The starting design is a nanobody (VHH) modelled against a C40 family peptidase from Enterobacterales. It sits with its CDR2 and CDR3 loops across one target helix and reaches into the neighboring loops and strand. Every structure and outcome described here is computed, and none has been measured.

Target sequence: MNDDILTHAKRCTPAESCGYVVKTAFETVYLPCENISAEPGMYFRMSPEDYIRASFLGEVVALVHSHPGDGGQPYLSTVDRTLQIQSGLDWWLVSDERIHKFRCVPHLTGRQFEHGVTD

Starting nanobody sequence: QVQLVESGGGSVQAGGSLRLSCAASGTTSSIKLMGWFRQAPGKEREGVAALFPPQGATYYADSVKGRFTVSLDNAKNTVYLQMNSLKPEDTALYYCAASSGTSLAAFLLQEDNYWGQGTQVTVSA

Predicted complex (target, then binder):
Amino acid sequence: MNDDILTHAKRCTPAESCGYVVKTAFETVYLPCENISAEPGMYFRMSPEDYIRASFLGEVVALVHSHPGDGGQPYLSTVDRTLQIQSGLDWWLVSDERIHKFRCVPHLTGRQFEHGVTD
Amino acid sequence: QVQLVESGGGSVQAGGSLRLSCAASGTTSSIKLMGWFRQAPGKEREGVAALFPPQGATYYADSVKGRFTVSLDNAKNTVYLQMNSLKPEDTALYYCAASSGTSLAAFLLQEDNYWGQGTQVTVSA
């Protein structure tokens, strides 16, 4: 799974890669998705159809995207953190051939984000 | 404990429209998937439409695609089903459902869903 994520990120460079981590009945897999952003070297955007396809495969565990290029930033921007809170998903980030995991921790009153970094 | 309350059912002539509402209350922060099912007389309950509130992604059964629209008012914890171009075969008891999981397959198989009481929709020729 991690090799699939890193290979996909390399193939997409200089564009940002994106996809989902999905837990099926027997294994956890990476589902690579198309980056449909108008500026894929700077941003990523995923289609709703790809989320539906992932949700038919199993439980969607995480959203994955990359910060490509030399010394790509190993953290979520302020915009990324806002989007993560709205998504309710853990986000995994590929930077410098490493996977950084950012948890979206549930809150008492909805999808409020609590800061959590697992890398 | 999630409670779901449907409203907006009724009778309409073929070609007409209805809008169903489903208000969620209780521990609604755990809800990741909401949708609508229906059960016609003598048939099994079937999925009609679903929505993932965080992502806004939607699913429709083929029989209703292009005619029905599911939507969400996050502030009110309320999901809607707009039903246009209604046909007599749309006559059924319509149920709201919710799940804390993200598997659409499990939701459509009705595994561990929360359920409302149902609201009747009758479409006359």
């Amino acid at each position: 799974m991690n090799d699939d994520i890193l290979t996909h990120a390399k193939r997409c460079t200089p564009a940002e890669s994106c996809g989902y981590v999905v837990k099926t009945a027997f294994e956890t897999v990476y589902l690579p998705c198309e980056n449909i952003s108008a500026e894929p070297g700077m941003y990523f955007r995923m289609s709703p159809e790809d989320y539906i396809r992932a949700s038919f495969l199993g439980e969607v565990v995480a959203l994955v995207h990359s910060h490509p290029g030399d010394g790509g930033q190993p953290y979520l921007s302020t915009v990324d953190r806002t989007l993560q809170i709205q998504s309710g998903l853990d986000w995994w980030l590929v930077s410098d051939e490493r996977i950084h995991k950012f948890r979206c921790v549930p809150h008492l009153t909805g999808r409020q984000f609590e800061h959590g970094v697992t890398d | 404990q999630v409670q779901l309350v449907e409203s907006g059912g009724g009778s309409v002539q073929a070609g007409g429209s209805l809008r169903l509402s489903c208000a969620a209350s209780g521990t609604t922060s755990s809800i990741k998937l909401m949708g609508w099912f229906r059960q016609a007389p003598g048939k099994e309950r079937e999925g009609v439409a679903a929505l993932f509130p965080p992502q806004g992604a939607t699913y429709y059964a083929d029989s209703v695609k292009g005619r029905f629209t599911v939507s969400l008012d996050n502030a009110k914890n309320t999901v809607y089903l707009q039903m246009n171009s209604l046909k007599p075969e749309d006559t059924a008891l319509y149920y709201c459902a919710a799940s804390s999981g993200t598997s659409l397959a499990a939701f459509l198989l009705q595994e561990d869903n929360y359920w409302g009481q149902g609201t009747q929709v009758t479409v006359s020729a």

Residues are numbered sequentially along each chain, not by an antibody scheme. The target helix presents Pro48, Tyr51, Ile52, Ser55 and Phe56, a largely hydrophobic face. From the binder's CDR2, Phe52 rests on target Tyr51, Ile52 and Ser55, Ala57 on Pro48 and Ile52, and Tyr59 on Phe56. Binder Gln55 lies against Tyr51 and hydrogen-bonds to the backbone of target Ser87, a residue that binder Pro54 also contacts.

In CDR3, Leu104 covers target Ile52, Ser55 and Phe56 and shares a main-chain hydrogen bond with Ser55. Binder Ala105 and Leu108 also meet Phe56. Binder Thr102 hydrogen-bonds to target Glu59 and the Val60 backbone, while binder Ser103 lies along Gly58 and Glu59. This design is the initial working design, the baseline to which mutations are added and against which each mutant is compared.

Mutating Lys32 to Arg in CDR1 leaves the ranking essentially unchanged. The lysine only grazes target Gly88, whereas the arginine hydrogen-bonds to its backbone. A guanidinium group is a good partner for a loop carbonyl, but this bond brings no clear predicted benefit, and Lys32 stays.

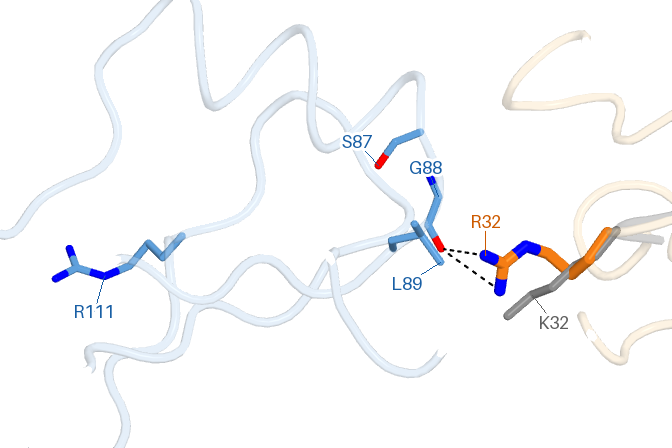
Binder Lys32 (gray) to Arg (orange), with target Ser87, Gly88, Leu89 and Arg111 in blue. Here and below, any dashes link polar atoms that lie close in one sampled model; some don't hold up in repeat predictions, and the text doesn't count them.

The next mutant combines Tyr59 to Ile in CDR2 with Ala105 to Gly in CDR3, and it is predicted to bind far worse. Both original side chains lie against target Phe56, and the mutant cannot be placed reliably on the target. Losing an aromatic ring and a methyl group may leave Phe56 poorly covered, and glycine may loosen CDR3, but the two mutations cannot be separated.

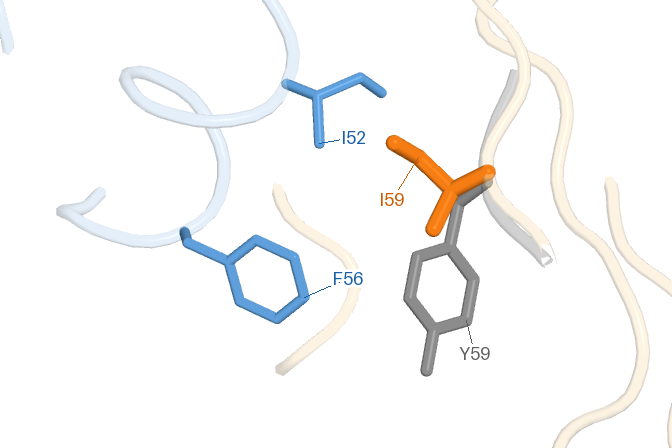
Binder Tyr59 to Ile, overlaid on the earlier design's pose, beside target Ile52 and Phe56.

With Thr58 to Phe and Tyr59 to Leu in CDR2, plus Leu104 to Gln in CDR3, the predicted effect is strongly negative. No dependable binding mode emerges. Thr58 only brushes target Ile52, while Tyr59 and Leu104 both contact Phe56. A polar amide seems a poor substitute for leucine on this hydrophobic face, although either CDR2 mutation could share the blame.

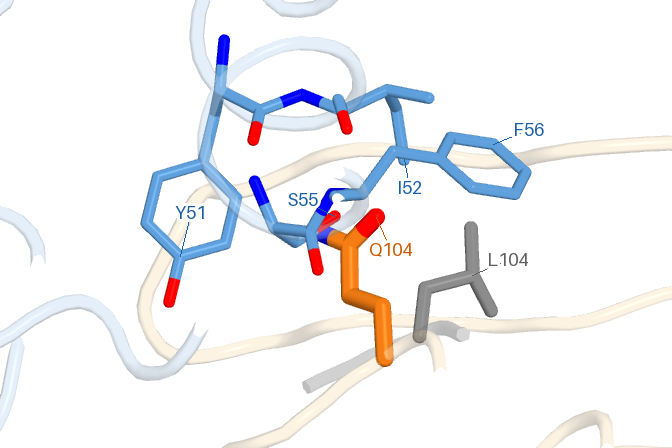
Binder Leu104 to Gln, overlaid on the earlier design's pose, with target Tyr51, Ile52, Ser55 and Phe56.

Ala105 to Trp, on its own, is computed to be highly unfavorable. The alanine's methyl group fits against target Phe56, but with tryptophan the arrangement of the complex becomes uncertain. Aromatic rings often stack well, so the likely inference is that a broad, rigid indole does not fit at this end of the helix.

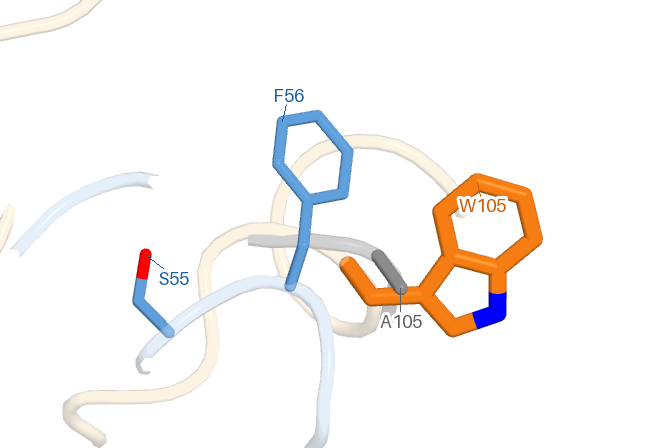
Binder Ala105 to Trp near target Ser55 and Phe56.

Changing Gly101 to Asp in CDR3 is predicted to weaken binding greatly. The glycine makes only glancing contact with target Glu59, and the mutant has no well-defined position on the target. Aspartate would bring a negative charge close to the glutamate, and it may also restrict a backbone shape that glycine allows. Either could account for the result.

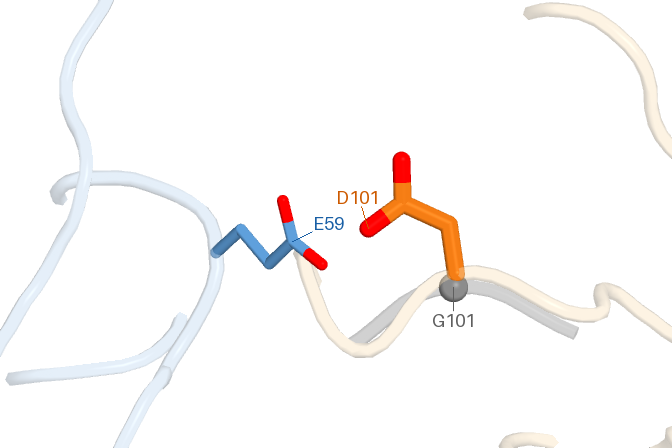
Binder Gly101 to Asp beside target Glu59.

The mutant carrying Ala105 to Thr ranks higher. Where alanine simply leans on target Phe56, threonine forms a hydrogen bond to that residue's backbone. Carbonyls at the end of a helix often lack partners within it, so a compact hydroxyl-bearing side chain plausibly suits the spot. Thr105 enters the working design.

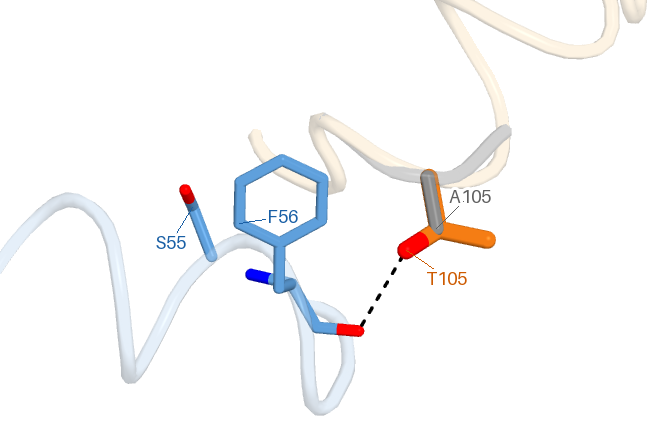
Binder Ala105 to Thr with target Ser55 and Phe56.

Lys32 to Arg is next paired with Gly56 to Asn in CDR2, and the predicted effect is positive. In the working design, Lys32 already hydrogen-bonds to the backbone of target Gly88. Arginine keeps that bond and also lies against the glycine. Asn56 lightly touches target Pro48, where Gly56 has no consistent contact, and binder Ala57 gains contact with Tyr51.

Arg32 alone made little difference earlier, but that was before Thr105 was present, so the gain cannot be assigned to either mutation. Both are carried forward.

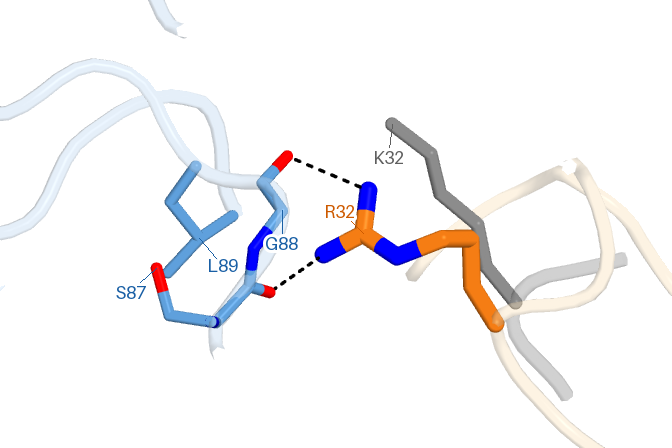
Binder Lys32 to Arg alongside target Ser87, Gly88 and Leu89.

Phe52 to His and Gln55 to Lys in CDR2, together with the reversion of Thr105 to Ala, give a mutant that ranks far lower. Its placement on the target is unreliable. Histidine offers a more polar ring to target Tyr51 and Ile52, lysine may not reproduce the glutamine's bond to the Ser87 backbone, and alanine has no hydroxyl for the Phe56 backbone. Their individual costs are unknown.

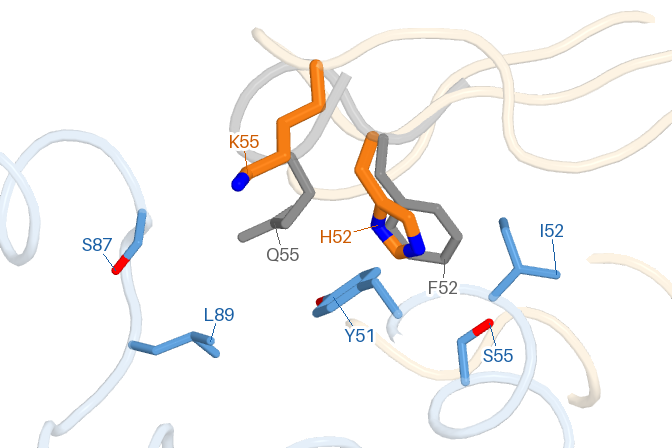
Binder Gln55 to Lys and Phe52 to His, overlaid on the earlier design's pose, with target Tyr51, Ile52, Ser55, Ser87 and Leu89.

As a single mutation, Thr105 to Arg is predicted to weaken binding. Both residues hydrogen-bond to the backbone of target Phe56, so the contacts do not explain the drop. A long, flexible side chain may pay more to hold the same bond in this setting. The working design keeps Thr105.

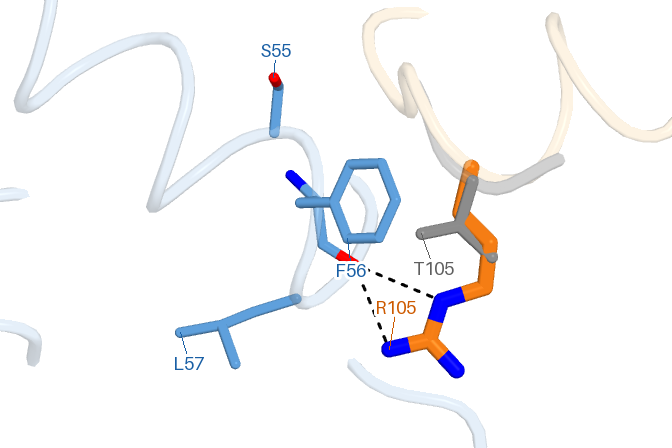
Binder Thr105 to Arg near target Ser55, Phe56 and Leu57.

A mutant combining Leu33 to Val in CDR1, Pro54 to Gly in CDR2 and Thr105 to Arg is predicted to bind better. Neither residue at position 33 contacts the target consistently. Gly54 gives up the proline's packing against target Ser87 and only skims Gln86 and Ser87. Arg105 keeps the hydrogen bond to the Phe56 backbone and now packs against that residue too.

Other contacts shift. The backbone of binder Thr102 exchanges its hydrogen bond to target Glu59 for one to Tyr51, and binder Ser103 gains a bond to the Ser55 backbone. Binder Phe52 loses its packing on Ser55, as does binder Tyr59 on Phe56. Since Arg105 alone was unfavorable, the smaller residues at 33 and 54 may let the loops settle differently, though neither is tested separately. All three mutations join the working design.

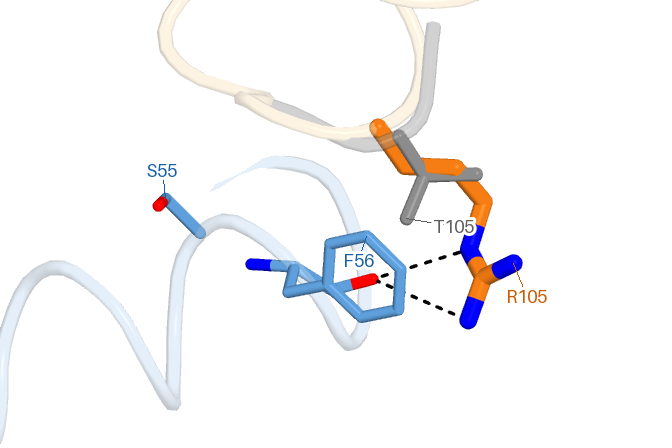
Binder Thr105 to Arg with target Ser55 and Phe56.

Within CDR3, Leu104 to Ser, Arg105 to Ile and Leu108 to Met are together computed to be very unfavorable. The prediction settles on no trustworthy complex. Serine would remove most of the leucine's cover over target Ile52, Ser55 and Phe56, and the isoleucine side chain cannot hydrogen-bond to the Phe56 backbone. Leu108 by now only grazes Phe56, but its mutation cannot be excluded as a contributor.

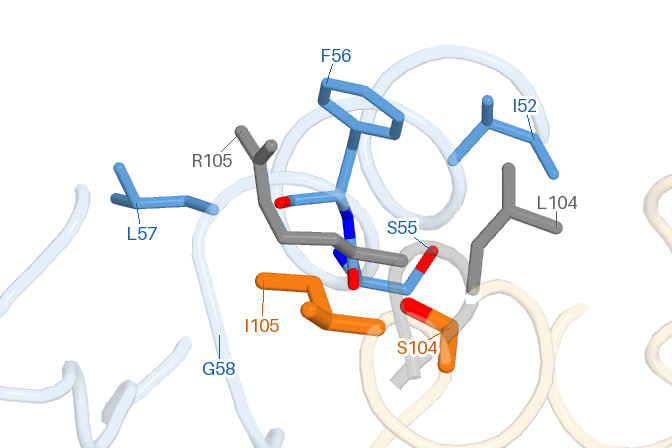
Binder Leu104 to Ser and Arg105 to Ile, overlaid on the earlier design's pose, with target Ile52, Ser55, Phe56, Leu57 and Gly58.

For Arg32 to Tyr with Leu104 to Val, the predicted effect is sharply negative. The mutant's position is uncertain. Tyrosine may be unable to replace the arginine's bond to the target Gly88 backbone. Valine remains hydrophobic but is shorter and branches nearer the main chain, so it may not span Ile52 and Phe56 as leucine does. Either mutation could be responsible.

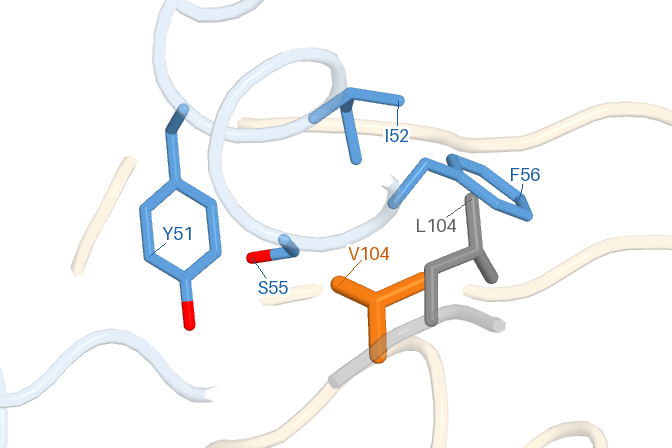
Binder Leu104 to Val facing target Tyr51, Ile52, Ser55 and Phe56.

Phe52 to Tyr has no appreciable predicted effect. The phenylalanine contacts target Tyr51 and Ile52, while the tyrosine retains only the Tyr51 contact and adds no hydrogen bond to the target. The position appears to tolerate either ring, and Phe52 is retained.

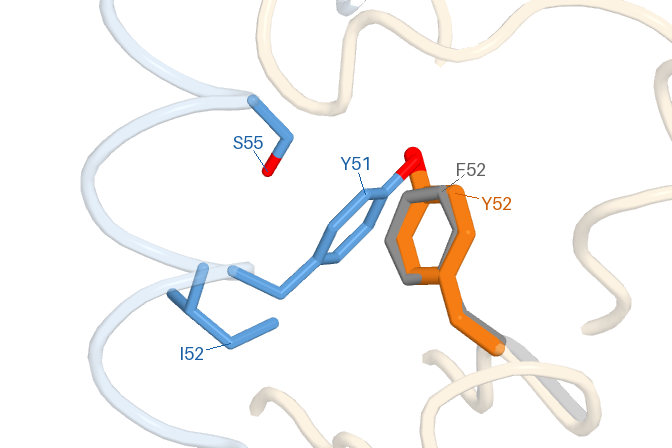
Binder Phe52 to Tyr with target Tyr51, Ile52 and Ser55.

Introducing Arg32 to Val, Gly54 to Glu and Leu108 to Lys, one in each CDR, lowers the ranking steeply. No credible docked arrangement results. The valine side chain cannot bond to the target Gly88 backbone, glutamate adds bulk and charge near Gln86 and Ser87, and lysine brings a charge toward Phe56. Each is a plausible liability, and none is isolated.

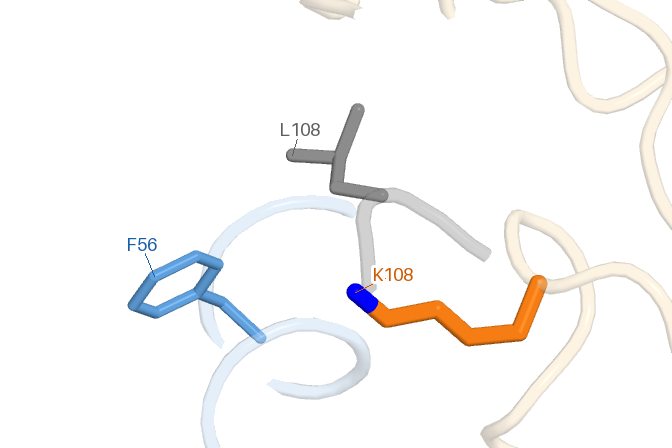
Binder Leu108 to Lys, overlaid on the earlier design's pose, near target Phe56.

The single mutation Leu108 to Pro is predicted to make binding much worse. The leucine has only marginal contact with target Phe56, yet the mutant loses any well-defined binding mode. That contact hardly explains so large an effect. More likely, proline distorts the part of CDR3 that positions Leu104 and Arg105.

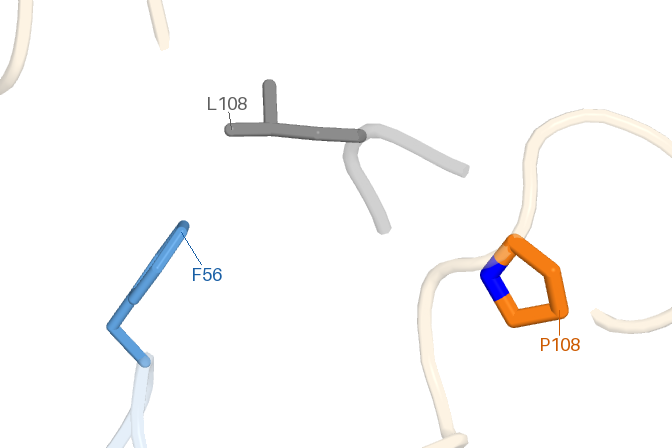
Binder Leu108 to Pro, overlaid on the earlier design's pose, beside target Phe56.

The CDR2 pair Phe52 to Asn and Ala57 to Phe ranks far below the working design. The complex is not predicted with any certainty. Asparagine removes the ring that rests on target Tyr51 and Ile52, while phenylalanine may crowd the space that alanine fills against Pro48, Tyr51 and Ile52. Adding a ring at 57 does not appear to make up for removing one at 52.

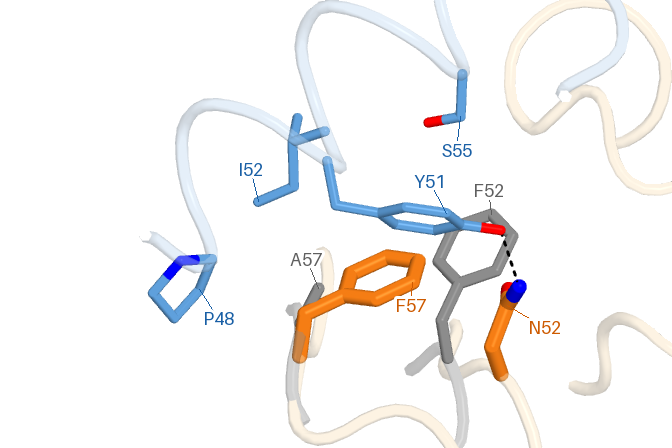
Binder Ala57 to Phe and Phe52 to Asn, with target Pro48, Tyr51, Ile52 and Ser55.

Ala57 to Pro and Tyr59 to Gln in CDR2, with Thr102 to Arg in CDR3, are predicted to weaken binding severely. This mutant cannot be positioned with confidence. Proline may alter the backbone where Ala57 meets the target helix, whereas Tyr59 has only a light contact with Ile52 to lose. Thr102 fits against target Val60 and hydrogen-bonds to its backbone and to Tyr51, an arrangement that the much longer arginine may disrupt. The cause remains unresolved among the three.

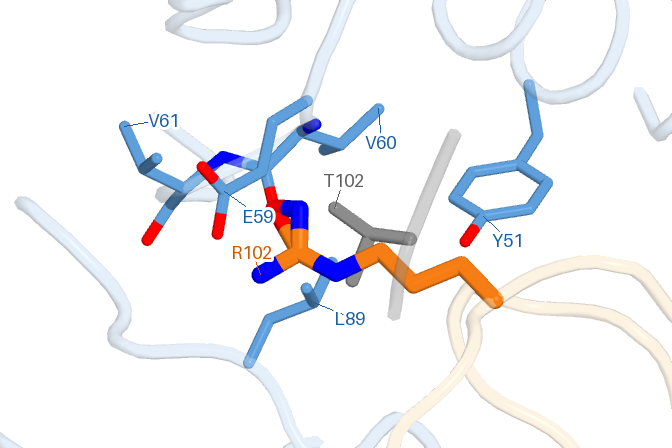
Binder Thr102 to Arg among target Tyr51, Glu59, Val60, Val61 and Leu89.

The best design overall is the working design that carries Lys32 to Arg, Leu33 to Val, Pro54 to Gly, Gly56 to Asn and Ala105 to Arg, the last by way of threonine. It ranks far higher than the starting design, and its interface is predicted with confidence.

Final nanobody sequence: QVQLVESGGGSVQAGGSLRLSCAASGTTSSIRVMGWFRQAPGKEREGVAALFPGQNATYYADSVKGRFTVSLDNAKNTVYLQMNSLKPEDTALYYCAASSGTSLRAFLLQEDNYWGQGTQVTVSA

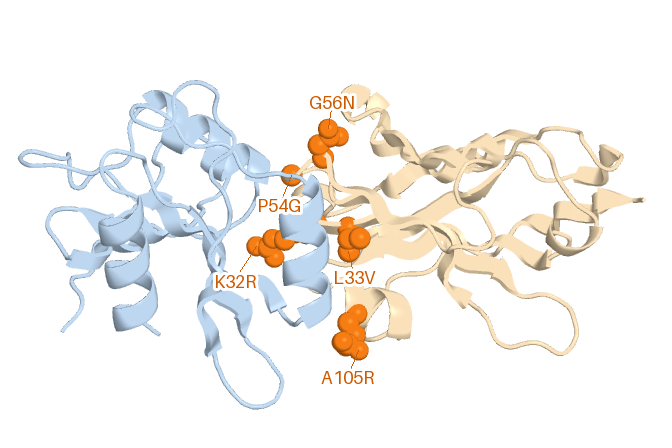
The whole final complex, with the target in pale blue, the binder in pale orange and the side chains that differ from the start as orange spheres.

Against this target, the predictions favor hydrophobic cover of the helix from Pro48 to Phe56, ringed by hydrogen bonds to exposed target backbone. The cover comes from leucine at binder position 104, phenylalanine or tyrosine at 52, and a small alanine at 57. Every mutant that replaces Leu104 or Ala57 fares poorly, although always with other mutations present.

Around this core, binder Arg32 bonds to the backbone of target Gly88, Gln55 to that of Ser87, Thr102 to that of Val60 and Ser103 to that of Ser55. At binder position 105, the predictions favor a hydrogen-bond donor for the Phe56 backbone. Threonine improves on alanine, whereas arginine is favored only in the company of Val33 and Gly54.

The clearest things to avoid, each computed to be highly unfavorable on its own, are tryptophan at binder position 105, aspartate at 101 near target Glu59, and proline at 108. Mutants that put polar or shorter side chains at 52 or 104, or remove the basic residue at 32, are also disfavored, though that evidence comes only from combinations.